# Nanobody substitutions against a bacterial dimethylsulfoniopropionate lyase family protein

The nanobody covered a patch of strands and loops on its target, a bacterial protein of the dimethylsulfoniopropionate lyase family. This surface included a glycine-rich loop, a loop bearing histidine and phenylalanine, and a proline-containing stretch near the end of the chain shown, with charged side chains scattered among them. All structures and binding outcomes here are computational predictions, not measured results.

Target sequence: MKKDIKYSVEVKDGYAFKGVGGLVIRTIHPEVNGSDQLGMGVVYMYPGEELPPHSHFNEEAYFILSGEGYMTVDDEEIELKKNLSVYMPAESVHYTKNTGNEPLIFICALSPAPIAK

Starting nanobody: QVKLQESGGGLVQPGGSLRLSCASSVPLDDFYAVGWYRQAPGKQRELVAGITIKGFIRYADSVKGRFTISRDDAKNTVFLQMNSLTTEDTAVYYCNASNTYDYYTERYWGQGTQVTVSS

Computed backbone of the complex, before any changes:
Amino acid sequence: MKKDIKYSVEVKDGYAFKGVGGLVIRTIHPEVNGSDQLGMGVVYMYPGEELPPHSHFNEEAYFILSGEGYMTVDDEEIELKKNLSVYMPAESVHYTKNTGNEPLIFICALSPAPIAK
Amino acid sequence: QVKLQESGGGLVQPGGSLRLSCASSVPLDDFYAVGWYRQAPGKQRELVAGITIKGFIRYADSVKGRFTISRDDAKNTVFLQMNSLTTEDTAVYYCNASNTYDYYTERYWGQGTQVTVSS
């Protein structure tokens, strides 16, 4: 059965929650805008915060809007900077840390979308 | 408590077929995704095939076109049909069920079933 779809969502109208690695604002998700498989949101990771190493079935991408950080994706070490895209294949082990003094802000996209809780 | 039981492994000649089954003690729709992983001696465990509750399916590149994952929700069972087997498919095959959240994935594993492809 087809659900109502919101074709655009402003960050202020997204679903916000505080995760272990910062503030997440989910904007594209089946339970937010009615997407099918795609998940996307904005992450605000504050200085010193980190996402511990983890892996999942979903493939994932980040796009860095601002700030400085550090990632590993399996064996690859990556310095995060504005306008960088990072790709995390399905089941890759990845780790992220804000290494600067300003918020690390990035778009996070996943396929398929994760569980909403 | 979640329990997953694999069956259907065994010895098979190259070019042969096997069908693996994984019976779940709970409904499959309690999980975000179910699927199969495998581990050969000295190798890391790798995804073979997975299927989400919404029907999204993913296969490892090495098995595309040869393996087919399916689920029977009435029987709480996940299947892996393996055709055109080669010696590189020799491994212990594990059933997995998972719930993926934004920063955390819960995983449940079966005991594994041995698949051996050899002349």
């Amino acid at each position: 059965m087809k659900k109502d779809i919101k074709y655009s969502v402003e960050v202020k109208d997204g679903y916000a929650f505080k995760g272990v690695g910062g503030l997440v604002i989910r904007t594209i998700h089946p339970e937010v805008n009615g997407s099918d498989q795609l998940g996307m949101g904005v992450v605000y990771m504050y200085p010193g915060e980190e996402l511990p190493p983890h892996s999942h079935f979903n493939e994932e991408a980040y796009f860095i809007l601002s700030g400085e950080g550090y990632m590993t994706v399996d064996d690859e070490e990556i310095e995060l900077k504005k306008n960088l895209s990072v790709y995390m294949p399905a089941e890759s082990v990845h780790y992220t840390k804000n290494t600067g003094n300003e918020p690390l802000i990035f778009i996070c996209a996943l396929s398929p979308a994760p569980i909403a809780k | 408590q979640v329990k997953l039981q694999e069956s259907g492994g065994g010895l098979v000649q190259p070019g042969g077929s096997l069908r693996l089954s994984c019976a779940s003690s709970v409904p499959l729709d309690d999980f975000y995704a179910v699927g199969w992983y495998r581990q050969a001696p000295g190798k890391q465990r790798e995804l073979v095939a997975g299927i989400t509750i919404k029907g999204f399916i993913r296969y490892a590149d090495s098995v595309k076109g040869r393996f087919t994952i399916s689920r029977d929700d009435a029987k709480n069972t996940v299947f892996l049909q393996m055709n055109s087997l080669t010696t590189e498919d020799t491994a212990v095959y594990y059933c997995n069920a998972s719930n993926t959240y934004d920063y955390y994935t819960e995983r449940y594993w079966g005991q594994g079933t041995q698949v051996t492809v050899s002349s």

Residues are numbered sequentially along each chain, without an antibody numbering scheme.

In the starting complex, the binder's CDR1 lay against target N58 and A113 to I115, and CDR2 gathered around target F57. Framework residues met target F57 and E91, while CDR3 reached from target H56 and I115 to the loop around G19. A script chose the substitutions, making each candidate from the incumbent, the best design up to that point.

1. The model said that A33->V, in CDR1, strengthened the interface. Alanine had made no steady contact with the target, whereas valine reached the ring of target F57. Binder Y101 lost touch with target I115, and binder Y103 with target V24, but the added nonpolar contact apparently outweighed these losses. This candidate became the incumbent.

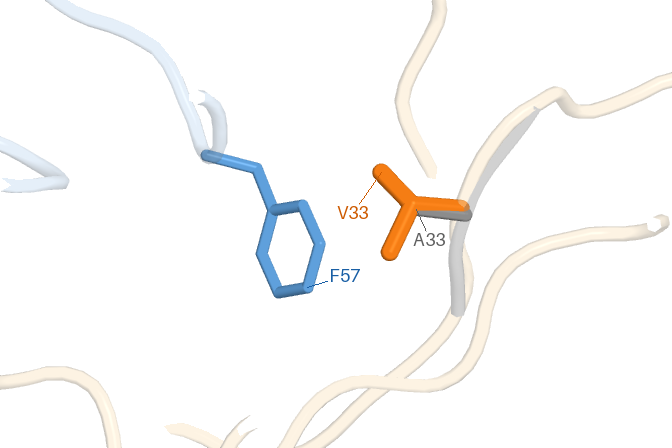
Binder A33->V beside target F57, with the old side chain in gray, the new one in orange and the target in blue. Each close-up shows one of several predicted models, with close polar atoms joined by dashes; the text counts only contacts that most of the models share.

2. T100->H, in CDR3, was predicted to come out level with the incumbent. Threonine had rested against target H56, and histidine did the same. The larger ring found no additional partner, which was consistent with the unchanged outcome. The incumbent kept T100.

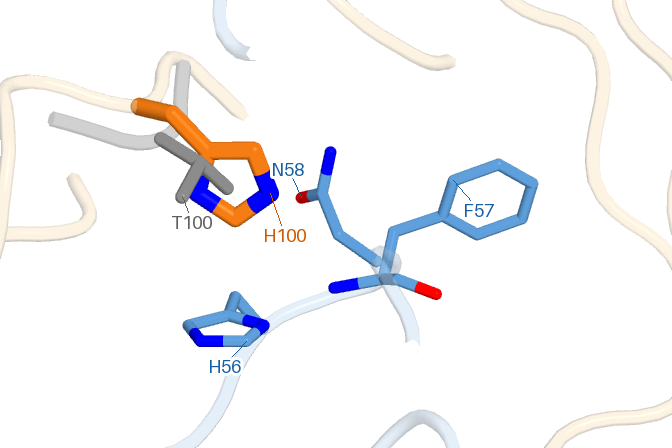
Binder T100->H with target H56, F57 and N58.

3. With T52->Y, in CDR2, affinity was expected to decrease. Threonine had sat against target F57. Tyrosine instead touched target P112 and formed a hydrogen bond to the backbone of target A113. These new contacts seemed a poor exchange for the fit of a small side chain beside the phenylalanine ring, and T52 stayed.

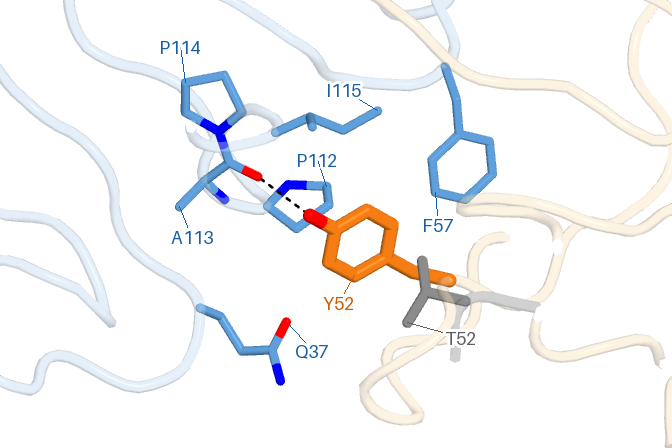
Binder T52->Y with target Q37, F57 and P112 to I115.

4. According to the model, T52->I greatly weakened the interface. Where the threonine had contacted target F57, the isoleucine variant could not be placed reliably on the target, so no new contacts were available to explain the result. Isoleucine shares threonine's branching but is larger and lacks the hydroxyl, and either difference might have mattered. The substitution was dropped.

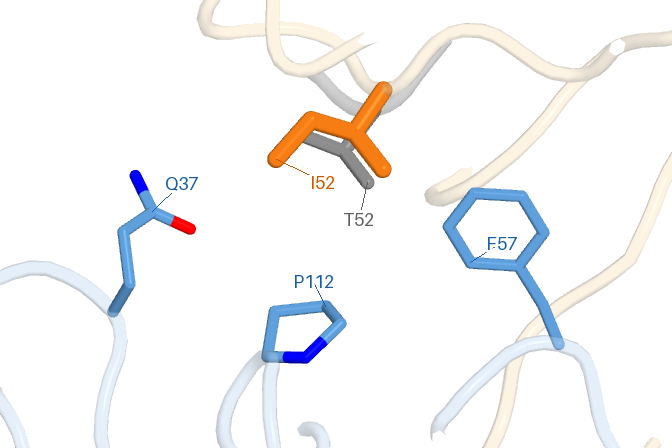
Binder T52->I with target Q37, F57 and P112.

5. A candidate carrying T100->K was predicted to finish about even with the incumbent. Lysine gave up threonine's contact with target H56 and found no steady partner, and binder R107 lost a hydrogen bond to target S55. That these losses carried no clear cost suggested that the interface, at this stage, depended little on the side chain at binder position 100. The incumbent was unchanged.

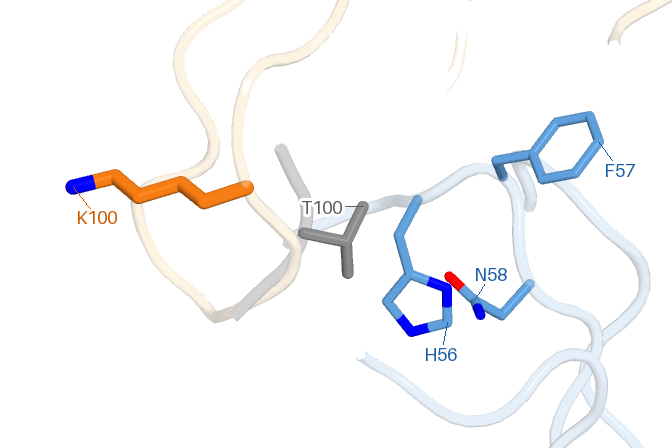
Binder T100->K with target H56, F57 and N58.

6. With D102->T, in CDR3, predicted affinity increased. Aspartate had formed a salt bridge with target R26 in the starting design, but in the incumbent it only leaned on target F17. Threonine kept that contact and added a hydrogen bond to R26. A neutral side chain with both a methyl and a hydroxyl plausibly suited a site shared by an aromatic ring and an arginine. Nearby, binder T100 gained a hydrogen bond to target N58, binder Y101 moved from target K117 to I115, and binder Y103 reached target F17. The substitution was carried forward alongside V33.

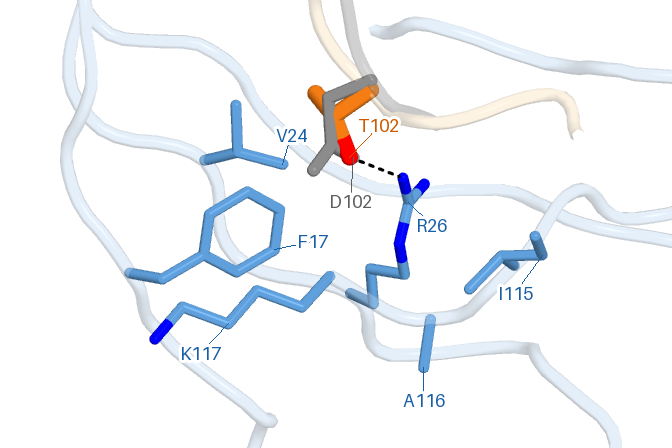
Binder D102->T with target F17, V24, R26 and I115 to K117.

7. The model said that T100->H, now made in the design containing T102, weakened the interface. Histidine preserved threonine's contacts with target H56 and P114, as well as the main-chain hydrogen bond to target I115. It lost the hydrogen bond to target N58, however, and binder Y103 came away from target V24. Threonine had not yet made the N58 bond when candidate 2 was tried, which might explain why the same substitution had been harmless then. T100 was retained.

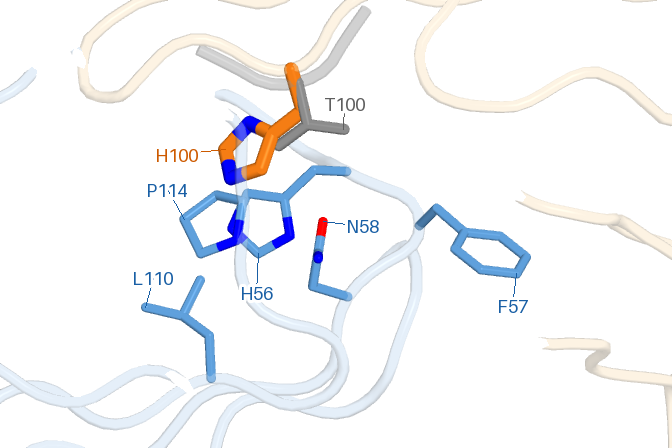
Binder T100->H with target H56, F57, N58, L110 and P114.

8. V33->Y, in CDR1, was expected to come out level with the incumbent. Tyrosine lay against target F57, as valine had. Binder T102 also picked up target V24, and binder Y103 picked up target K18, without evident benefit. Taken with candidate 1, this suggested that reaching F57 was useful and that a ring offered no more than valine did. V33 remained.

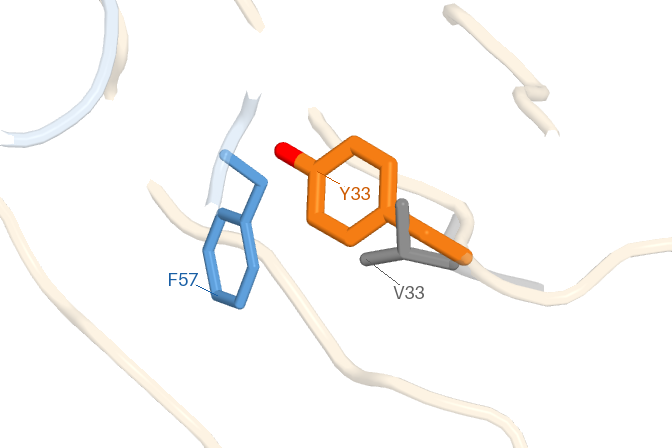
Binder V33->Y beside target F57.

9. With Y32->K, also in CDR1, computed affinity fell. Tyrosine had hydrogen-bonded to target N58 and the backbone of A113 while resting on P114 and I115. Lysine held on to I115 alone. Binder F56 also lost target Q37 and P112, and binder Y103 lost target V24. A new salt bridge from binder K54 to target D36 and a contact from binder T100 to target N58 did not compensate. A flexible, charged chain probably could not replace a ring that both covered nonpolar surface and positioned a hydroxyl. Y32 was kept.

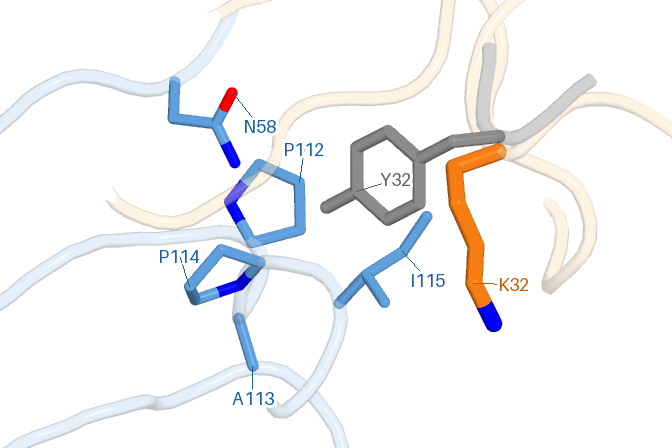
Binder Y32->K with target N58 and P112 to I115.

10. In the model, Y103->L, in CDR3, weakened the interface severely. Tyrosine had nestled among target F17, G19, V20, G21, V24 and L51, with hydrogen bonds to the backbone of G19 and G22. Leucine kept much of the nonpolar contact but lost F17, G21 and the hydrogen bonds. Glycines leave their backbone accessible, so this loop likely favored a flat ring with a polar tip. CDR3 gained contacts with target V24, N58 and K117, but binder Y32 lost its hold on target N58 and P114, and binder T105 lost a hydrogen bond to the backbone of target S55. The candidate was set aside.

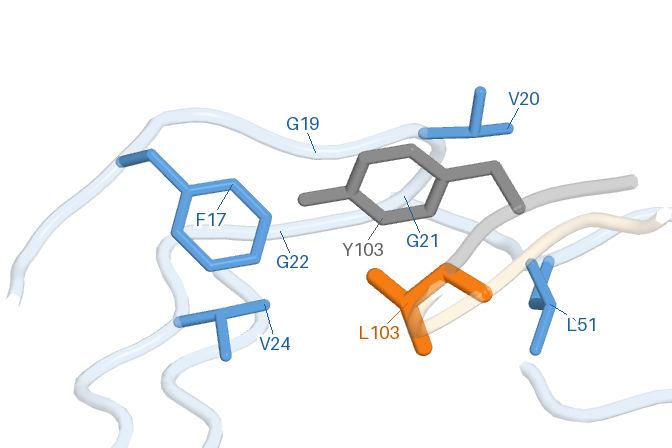
Binder Y103->L with target F17, G19 to G22, V24 and L51.

11. R58->K, in CDR2, was predicted to fall behind the incumbent. Arginine had formed hydrogen bonds to the backbone of target F57 and S111 and a salt bridge with target E59. Lysine still touched target F57 and A90 but made none of those polar contacts. Positive charge alone was apparently insufficient, perhaps because arginine's broad guanidinium group could bridge separate acceptors. Binder Y32 again lost target N58 and P114, while binder T100 gained contact with target N58 and binder T102 a main-chain bond to target K117. Arginine was retained.

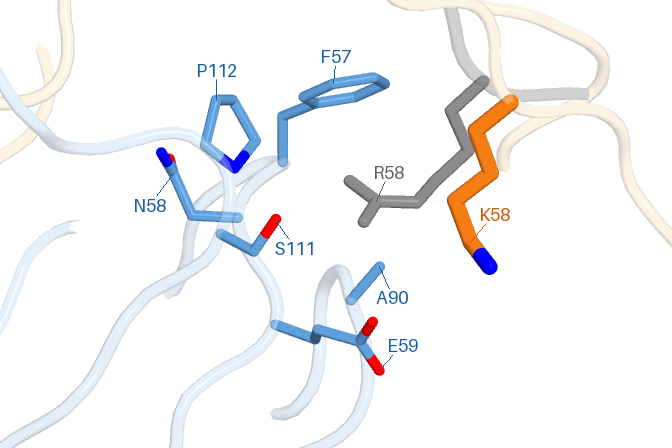
Binder R58->K with target F57, N58, E59, A90, S111 and P112.

12. With S98->A/T100->H, both in CDR3, affinity was expected to increase. Binder residue 98 had no steady target contact as either serine or alanine. Histidine kept target H56 and gave up threonine's links to target N58, P114 and I115, instead touching target F57 and hydrogen-bonding to its backbone. Binder T102 gained a main-chain bond to target K117, while binder Y103 lost target V24, binder T105 its bond to target S55, and binder R107 its salt bridge with target E91. Histidine alone had harmed this same incumbent in candidate 7, so alanine seemed to act indirectly, perhaps by changing how the loop settled. It was never tried alone, and the pair was carried forward together.

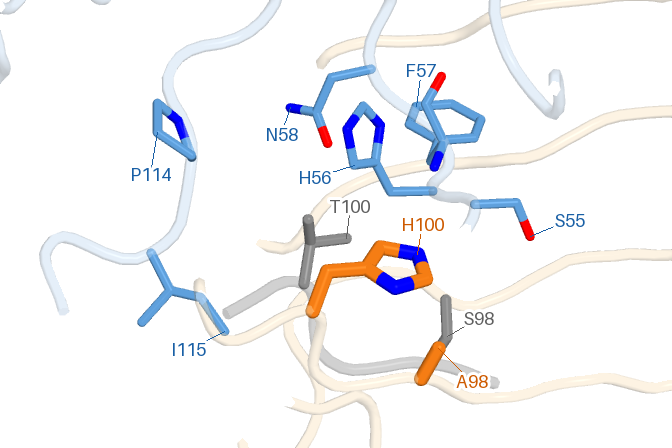
Binder S98->A/T100->H with target S55 to N58, P114 and I115.

13. The model said that T52->K, in CDR2, sharply weakened the interface. Threonine had still been lying against target F57, and the lysine variant gave no dependable arrangement from which to read contacts. Tyrosine, isoleucine and lysine are all larger than threonine, which hinted at limited room. Size could not be the whole explanation, since the bulky tyrosine had done the least harm. T52 stayed.

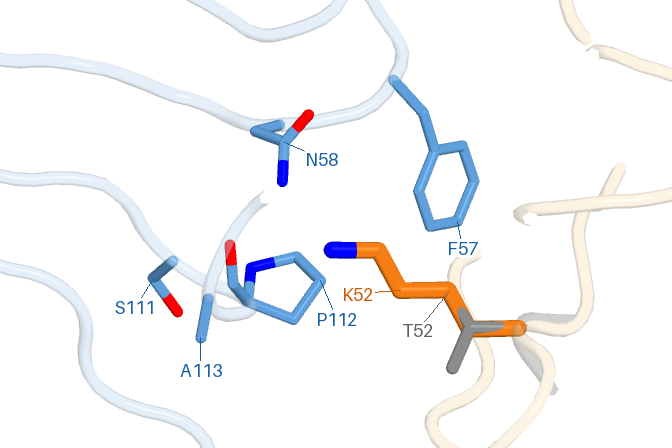
Binder T52->K, laid onto the earlier design's pose, with target F57, N58 and S111 to A113.

14. A candidate with T105->Y, in CDR3, was predicted to trail the incumbent. Threonine had only grazed target S55, whereas tyrosine lay against target H56 and hydrogen-bonded to the backbone of F57. Binder H100 lost its own bond to that backbone and turned to target N58, suggesting that the two side chains competed for one site. Binder N99 and Y101 both left target I115, although binder K54 reached it and N99 found target K117. The tyrosine's gains seemed to come at its neighbors' expense, and it was not kept.

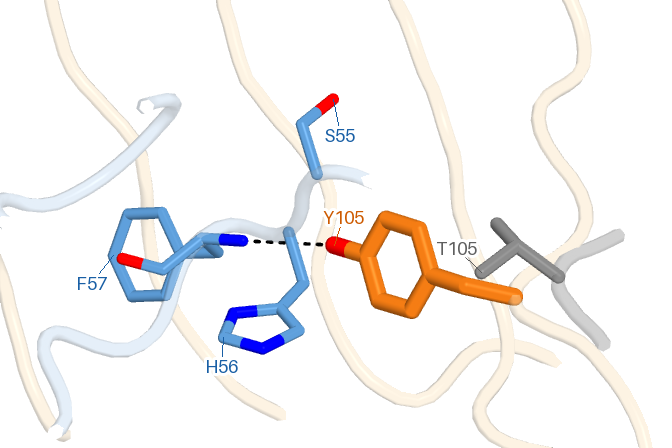
Binder T105->Y with target S55, H56 and F57.

15. With F56->H, in CDR2, predicted affinity dropped steeply. The binder's phenylalanine had fitted against target Q37, F57 and P112. Histidine kept P112 and formed a hydrogen bond to Q37, but no longer touched F57. Binder H100 gained a main-chain bond to target I115 and binder R107 recovered its salt bridge with target E91, without rescuing the candidate. The smaller, more polar ring was probably a poor partner for the target's phenylalanine. The incumbent stood.

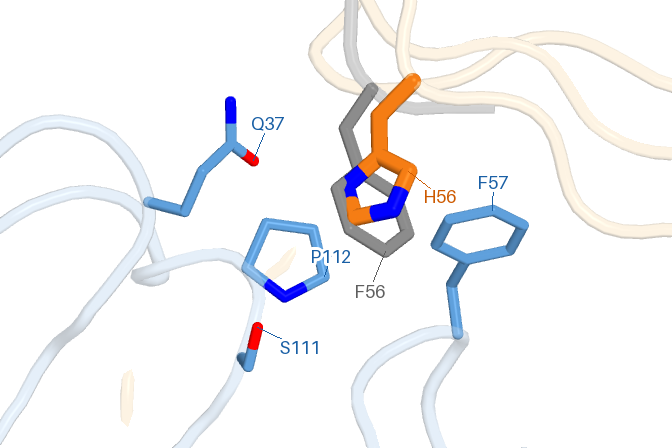
Binder F56->H with target Q37, F57, S111 and P112.

16. R58->Y/T105->S, in CDR2 and CDR3, was expected to come out far behind the incumbent. The arginine had bonded to the backbone of target F57 and S111 and touched F57 and A90, while the threonine had merely brushed target S55. The model found no trustworthy placement for the variant. Candidate 11 made the loss of arginine a plausible cause, but neither substitution was tried alone, so their effects could not be separated. Both were discarded.

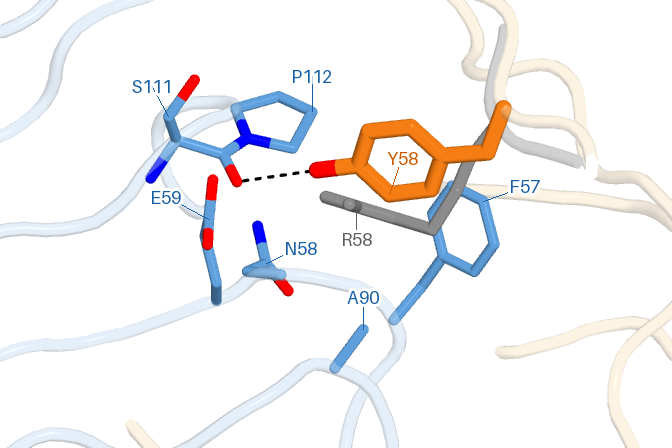
Binder R58->Y with target F57, N58, E59, A90, S111 and P112.

The best design overall was candidate 12, which carried A33->V/S98->A/T100->H/D102->T. It was predicted to bind far better than the starting nanobody, and its interface was modelled with confidence.

Final nanobody: QVKLQESGGGLVQPGGSLRLSCASSVPLDDFYVVGWYRQAPGKQRELVAGITIKGFIRYADSVKGRFTISRDDAKNTVFLQMNSLTTEDTAVYYCNAANHYTYYTERYWGQGTQVTVSS

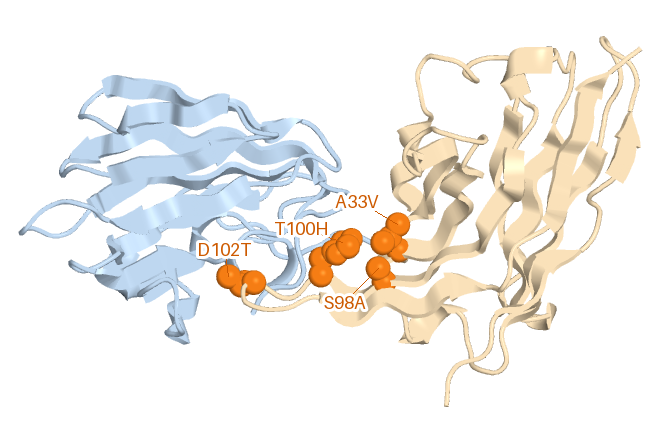
The whole final complex, with the target in pale blue, the binder in pale orange and the side chains that differ from the start as orange spheres.

The predictions favored a binder that enclosed target F57. Binder V33, L47, T52, F56, R58 and H100 all touched it, and R58 and H100 also bonded to its backbone. Within this group, the preferred choices were a side chain long enough to reach the target at 33, where valine sufficed, a small threonine at 52, a nonpolar aromatic ring at 56 and arginine at 58. Binder Y37 and R107, which were never varied, added hydrogen bonds to target E91 and S55 respectively.

Beyond that cluster, the predictions favored tyrosines at binder positions 32 and 103, where each combined ring contact with hydrogen bonding to the target's backbone. They preferred threonine to aspartate at 102, beside target F17 and R26, and rewarded histidine at 100 only in company with alanine at 98. The changes they argued against were larger residues at 52, lysine at 32 or 58, histidine at 56, leucine at 103 and tyrosine at 105.